A nanobody against an Eikenella DUF2188 domain-containing protein

The nanobody covers a surface of the Eikenella DUF2188 domain-containing protein where strands display aliphatic, aromatic and amide side chains, bordered by loops bearing proline, glycine and acidic residues. All structures and outcomes here are computed predictions, with nothing measured in the laboratory.

Target sequence: MKTIYLAQAFAFEVKKGKATKKLLNEQPIQYASADQAISRARRMAETKAGAIAIAQQYDEATGEAGDYEVLWQGGTLPQGLVED

Starting nanobody: EVQLVESGGGVVQPGGSLRLSCAASGFTISRAAVYWYRQAAGIERELIASISRKGRIKYVDSVKGRFTISRDNSENTMYLQMNSLRAEDTGLYYCAAFFIGRRGGILGLYYYWGQGTLVTVSS

The two are predicted to dock like this:
Amino acid sequence: MKTIYLAQAFAFEVKKGKATKKLLNEQPIQYASADQAISRARRMAETKAGAIAIAQQYDEATGEAGDYEVLWQGGTLPQGLVED
Amino acid sequence: EVQLVESGGGVVQPGGSLRLSCAASGFTISRAAVYWYRQAAGIERELIASISRKGRIKYVDSVKGRFTISRDNSENTMYLQMNSLRAEDTGLYYCAAFFIGRRGGILGLYYYWGQGTLVTVSS
């Protein structure tokens, strides 16, 4: 298991020029450090519906993802993403 | 390919029951947060029931005591048992899921919706 750092944004769906409340996935980006992921997520949140930075436990050999820790969050995120 | 497929919708009398199913493929439902939403005509889509990744179950007040969300990890399927149905429960019911996984080799947090199943409660 190793820790990888991700930043990921979410955008509101736009239909016929009008935003809906449906959130769409955006492609996550992996970073070398927690600080880089946090900085990127903060920038994403300036223009997107929401963004999150996480520290994700990951097994390179099996491709299994473990638990994750929220490093930063802002804006509107899917329900259940951030919980204790 | 990730898919969520709802089924079990139909026409039912007030006071009746229906069980909605949401079959998941492309990810493991036991590791996801899972949701039921509904949308009536002229009203915005409403979250009505959820199971968090840690297993915490929540309902909105309008369905509490009447609806039960559950999942069957062996069938990779979640359910919504709807009892004591009322005319105001008529609408399109969507399942949704949120999970950590890979898409195109990229690890991330993914949120998917089904296409919906129609429930009509009429006398």

Numbering is sequential along each chain and follows no antibody scheme. At the start, the binder's CDR3 loop lies across the strands, CDR1 meets target Q79, and CDR2 reaches target Y68 and D84. Each mutant is compared with the parent sequence, the best design so far, and its edits are discarded unless stated otherwise.

1. S52R + F98M is predicted to be neutral. In CDR2, R52 gains a salt bridge to target E83 and hydrogen bonds to the nearby backbone. In CDR3, M98 keeps target L81 but gives up F10 and P78, while binder R53 loses its hydrogen bond to target Y68. The gains and losses may cancel.

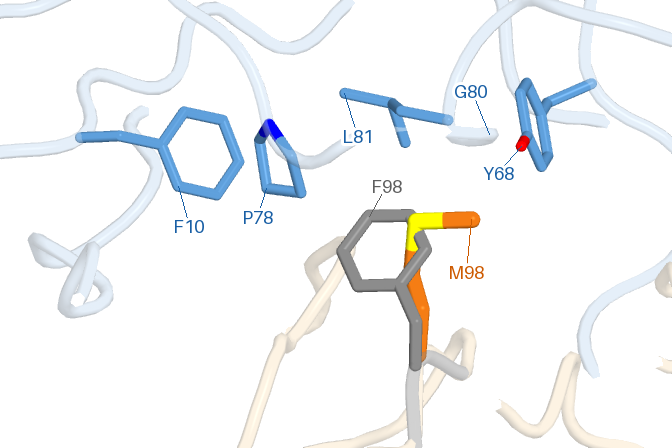
F98M near target F10, P78 and L81, with the old side chain gray, the new one orange and target residues blue. Throughout, dashed lines are the polar contacts of just the one model drawn; the text goes by what most predictions agree on, which may be fewer bonds.

2. F98L + Y110R is predicted to stabilize the complex, and this mutant becomes the parent sequence. Both CDR3 side chains now touch less: L98 retains only target L81, and R110 keeps target P28 but leaves N25. Binder R45 also nears the like charge of target K22. These contacts do not explain the gain.

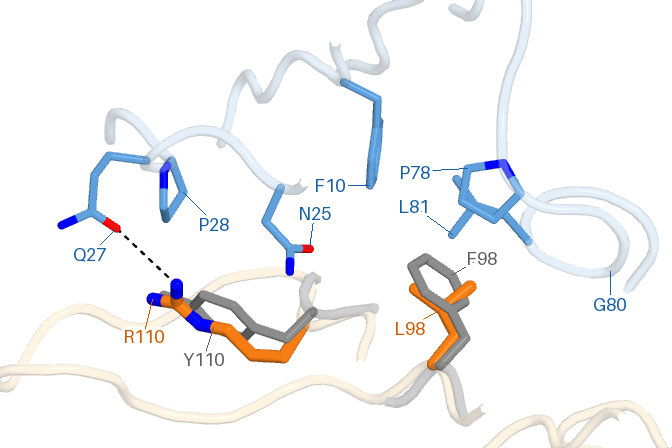
F98L + Y110R among target F10, N25, P28, P78 and L81.

3. A33V + I100T is predicted to diminish binding. Neither side chain at CDR1 position 33 holds a lasting contact. In CDR3, I100 lies against target Q56, A65 and Y68, whereas the smaller threonine reaches only Y68, and binder I106 leaves target P28. Lost packing may outweigh new contacts elsewhere.

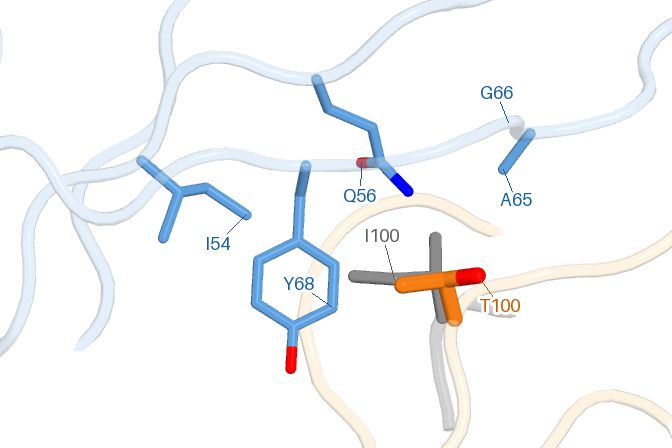
I100T beside target Q56, A65 and Y68.

4. L98A + L107P + R110N is predicted to be strongly deleterious. The parent residues rest on target L81, on Y58 and A65, and on P28, respectively, but the mutant cannot be placed reliably. Shorter side chains and a backbone constrained by proline could together spoil the fit of CDR3.

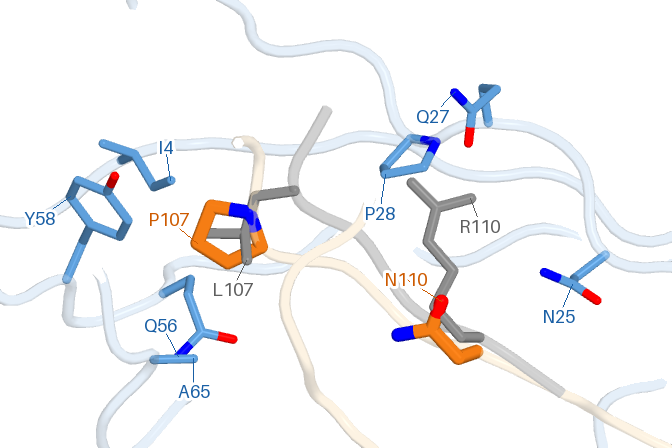
L107P + R110N with target P28, Y58 and A65.

5. With R102F + I106W, binding is predicted to diminish sharply. In the parent, R102 hydrogen-bonds to target Y58 and I106 touches target P28. Phenylalanine cannot supply that bond and tryptophan may crowd the loop, although no dependable structure emerges to check either idea.

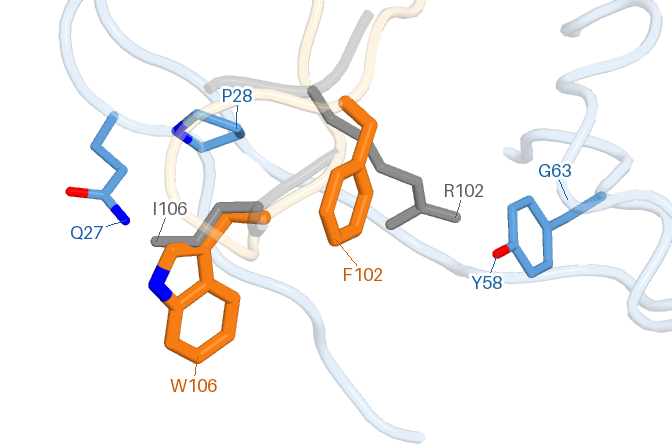
R102F + I106W near target Q27, P28 and Y58.

6. R102E + L109S is predicted to destabilize the complex greatly, leaving its arrangement uncertain. Binder L109 ordinarily nestles among target F10, Y68 and L81, its backbone bonded to Q8. Serine would leave this hydrophobic patch underfilled, while E102 reverses a charge facing an acidic target. Either edit could be responsible.

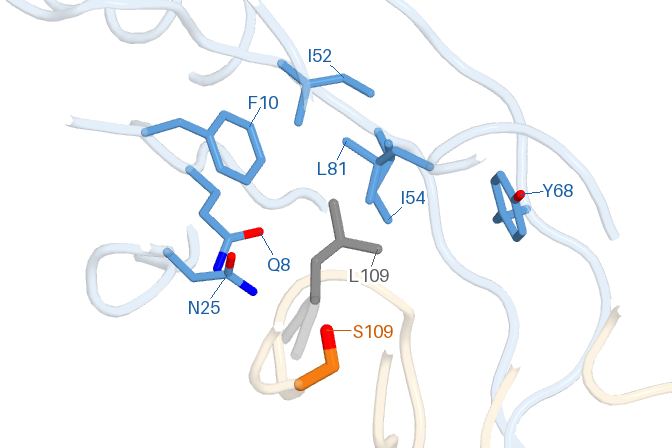
L109S amid target Q8, F10, Y68 and L81.

7. R53Y + L98V is predicted to be deleterious. Tyrosine cannot reproduce the salt bridge from CDR2 residue R53 to target D67, and valine may fall short of target L81, which L98 touches. Both reasons are tentative because the mutant's placement is unresolved.

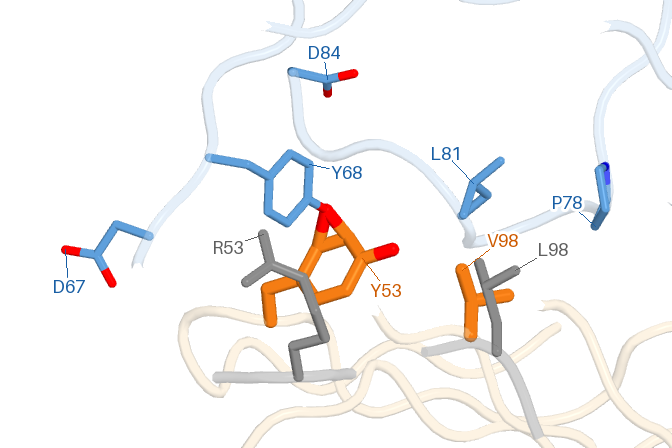
R53Y + L98V with target D67, Y68 and L81.

8. For R31Y + S52E, the prediction is diminished binding. In CDR1, Y31 still touches target E64 but forfeits arginine's salt bridge. Where S52 only grazes target E83, glutamate presses a like charge against it. Both edits appear to worsen the electrostatic match, despite a new salt bridge from binder K58 to target D84.

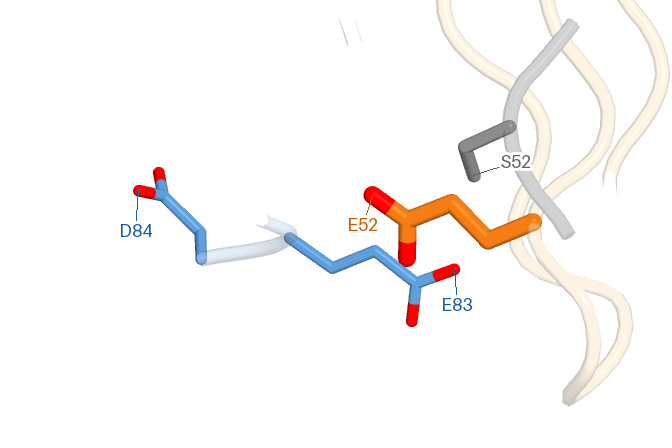
S52E next to target E83 and D84.

9. L109N + R110K is predicted to be severely deleterious, and no trustworthy binding arrangement results. Lysine preserves the charge of R110, which touches target P28, whereas asparagine puts a polar amide where leucine meets target F10, Y68 and L81. Together with mutant 6, this suggests a need for hydrophobicity at 109, though neither mutant isolates it.

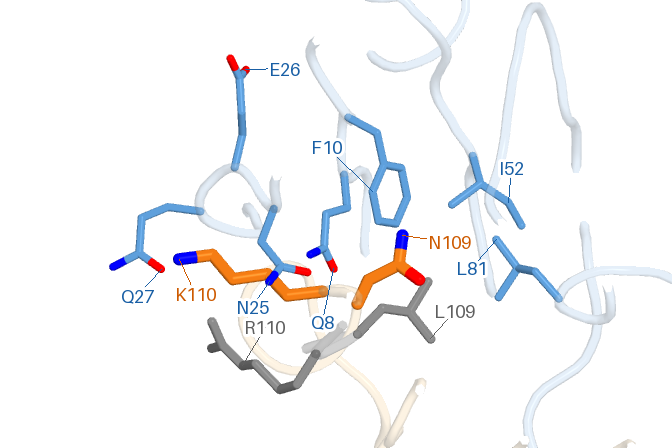
L109N + R110K laid onto the parent's pose, near target Q8, F10, N25 and L81.

10. R31M + R110T is predicted to destabilize the complex. M31 exchanges the salt bridge with target E64 for packing against G66 and D67, and T110 leaves target P28 to merely brush N25. Removing positive charge from the binder may be costly against this acidic protein.

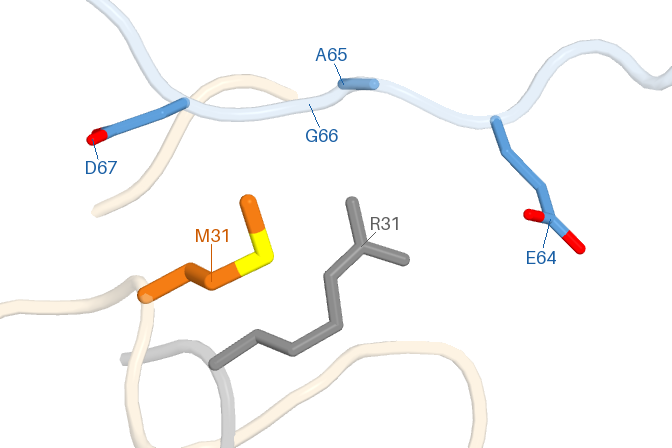
R31M along target E64, A65, G66 and D67.

11. Y35L + S52Y leaves predicted binding essentially unchanged. L35 in CDR1 loses tyrosine's packing on target Q79 and its hydrogen bond to that residue's backbone. Y52 covers target G80 and E83, where serine makes little contact, and may compensate.

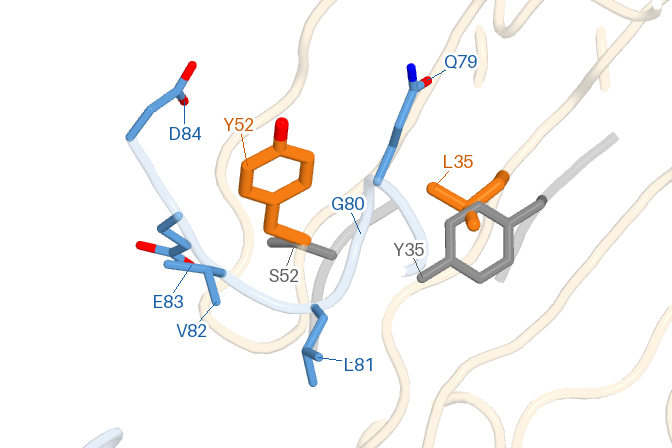
Y35L + S52Y beside target Q79, G80 and E83.

12. K58D + I100S + Y111T is predicted to boost binding, and all three edits enter the parent sequence. S100 keeps target Y68 and replaces packing against Q56 with a hydrogen bond, which T100 does not make in mutant 3. T111 sheds target L23 and P78 but hydrogen-bonds to N25, while D58 in CDR2 abandons the salt bridge to target E83. Small hydroxyl side chains may suit the strand amides, though no edit can be credited alone.

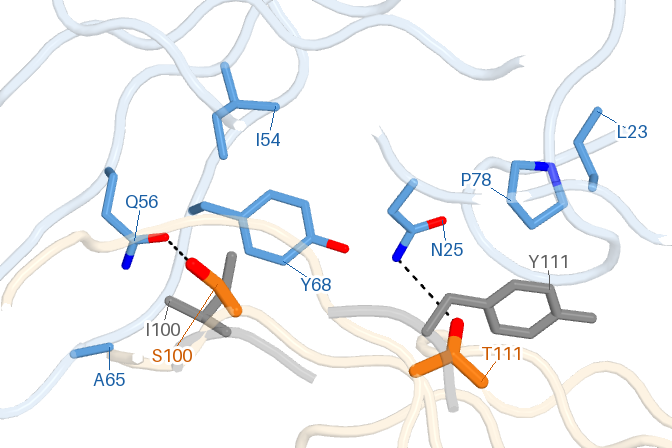
I100S + Y111T with target N25, Q56, Y68 and P78.

13. S52M + K54S is predicted to destabilize the complex severely. The parent sets S52 against target G80 and K54 against target E83, but the mutant has no reliable placement. Bulk at 52 alone is a doubtful cause, since arginine and tyrosine appear there in neutral mutants of earlier parents. Losing lysine beside an acidic loop may matter more.

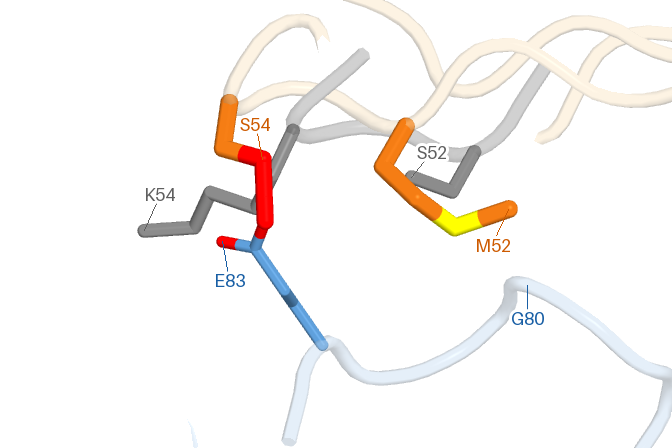
S52M + K54S near target G80 and E83.

14. R102G + L107H is predicted to diminish binding. Glycine trades arginine's hydrogen bond to the target G63 backbone for a backbone bond to A65. H107 vacates leucine's site on target I4, Y58 and A65, and binder I106 moves onto I4, L6 and Y58. That substitution suggests the patch prefers an aliphatic partner.

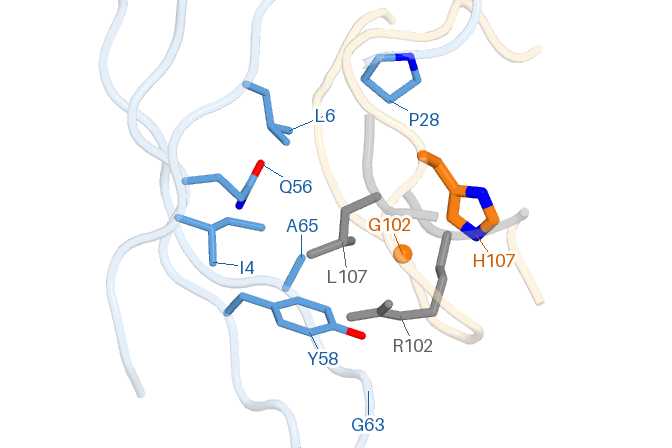
R102G + L107H around target I4, L6, Y58, G63 and A65.

15. The predicted effect of Y35R + L107F is deleterious. R35 preserves the hydrogen bond to the target Q79 backbone but loses the ring's packing. F107 keeps leucine's partners and adds target Q56, while binder T111 loses its bond to target N25. A rigid ring at 107 might fit less well, but the contacts leave the cause open.

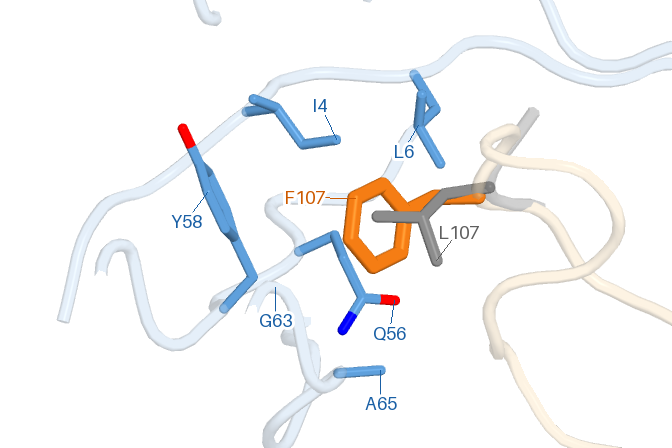
L107F against target I4, Q56, Y58 and A65.

16. A33V + L107M is predicted to be strongly beneficial, and both edits are kept. V33 settles onto target G80, which alanine hardly reaches. M107 leaves target Y58, retains I4 and A65, and adds L6 and Q56, perhaps because its flexible chain follows the strand surface. A33V also occurs in the deleterious mutant 3, without this contact, so any contribution from it may depend on context.

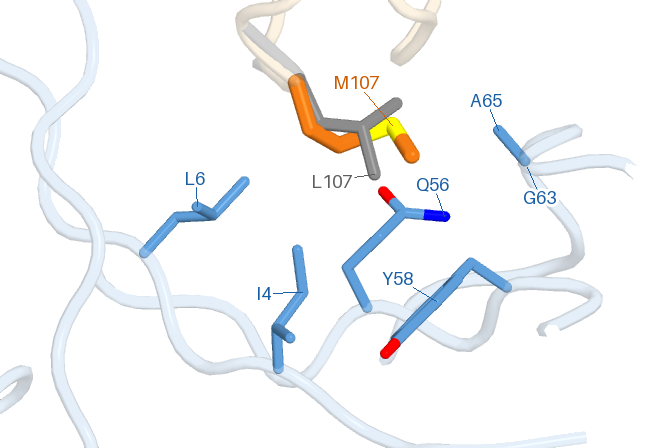
L107M among target I4, L6, Q56, Y58 and A65.

Mutant 16 is the best design overall, carrying A33V + K58D + F98L + I100S + L107M + Y110R + Y111T. Its interface is modelled with confidence, and it is predicted to bind far better than the starting nanobody.

Final sequence: EVQLVESGGGVVQPGGSLRLSCAASGFTISRAVVYWYRQAAGIERELIASISRKGRIDYVDSVKGRFTISRDNSENTMYLQMNSLRAEDTGLYYCAALFSGRRGGIMGLRTYWGQGTLVTVSS

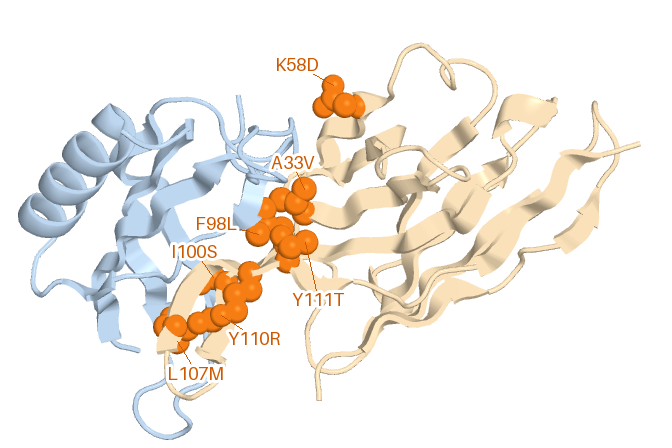
The whole final complex, with the target pale blue, the binder pale orange and side chains that differ from the start as orange spheres.

Against this target, the predictions favor a CDR3 that lays aliphatic or flexible hydrophobic side chains on and beside the strands: M107 on target I4 and L6, L109 on target Y68 and L81, L98 on target P78 and L81, and I106 on target P28. Hydrogen bonds accompany this packing, from S100 to target Q56, from R102 to the target G63 backbone, and from the L109 backbone to target Q8 and N25.

Around that center, they favor basic side chains near acidic ones, with binder R31, K54 and R56 meeting target D67, E83 and D84, while binder R53 holds target Y68. The target's Q79 and G80 take close packing from binder V33, Y35 and S52, and Q79 hydrogen-bonds to binder Y35 and D58. The edits to avoid, each judged only in combination with others, are polar residues at 109, proline or rings at 107, an acid at 52, and removal of the positive charge at 31, 53, 54 or 102.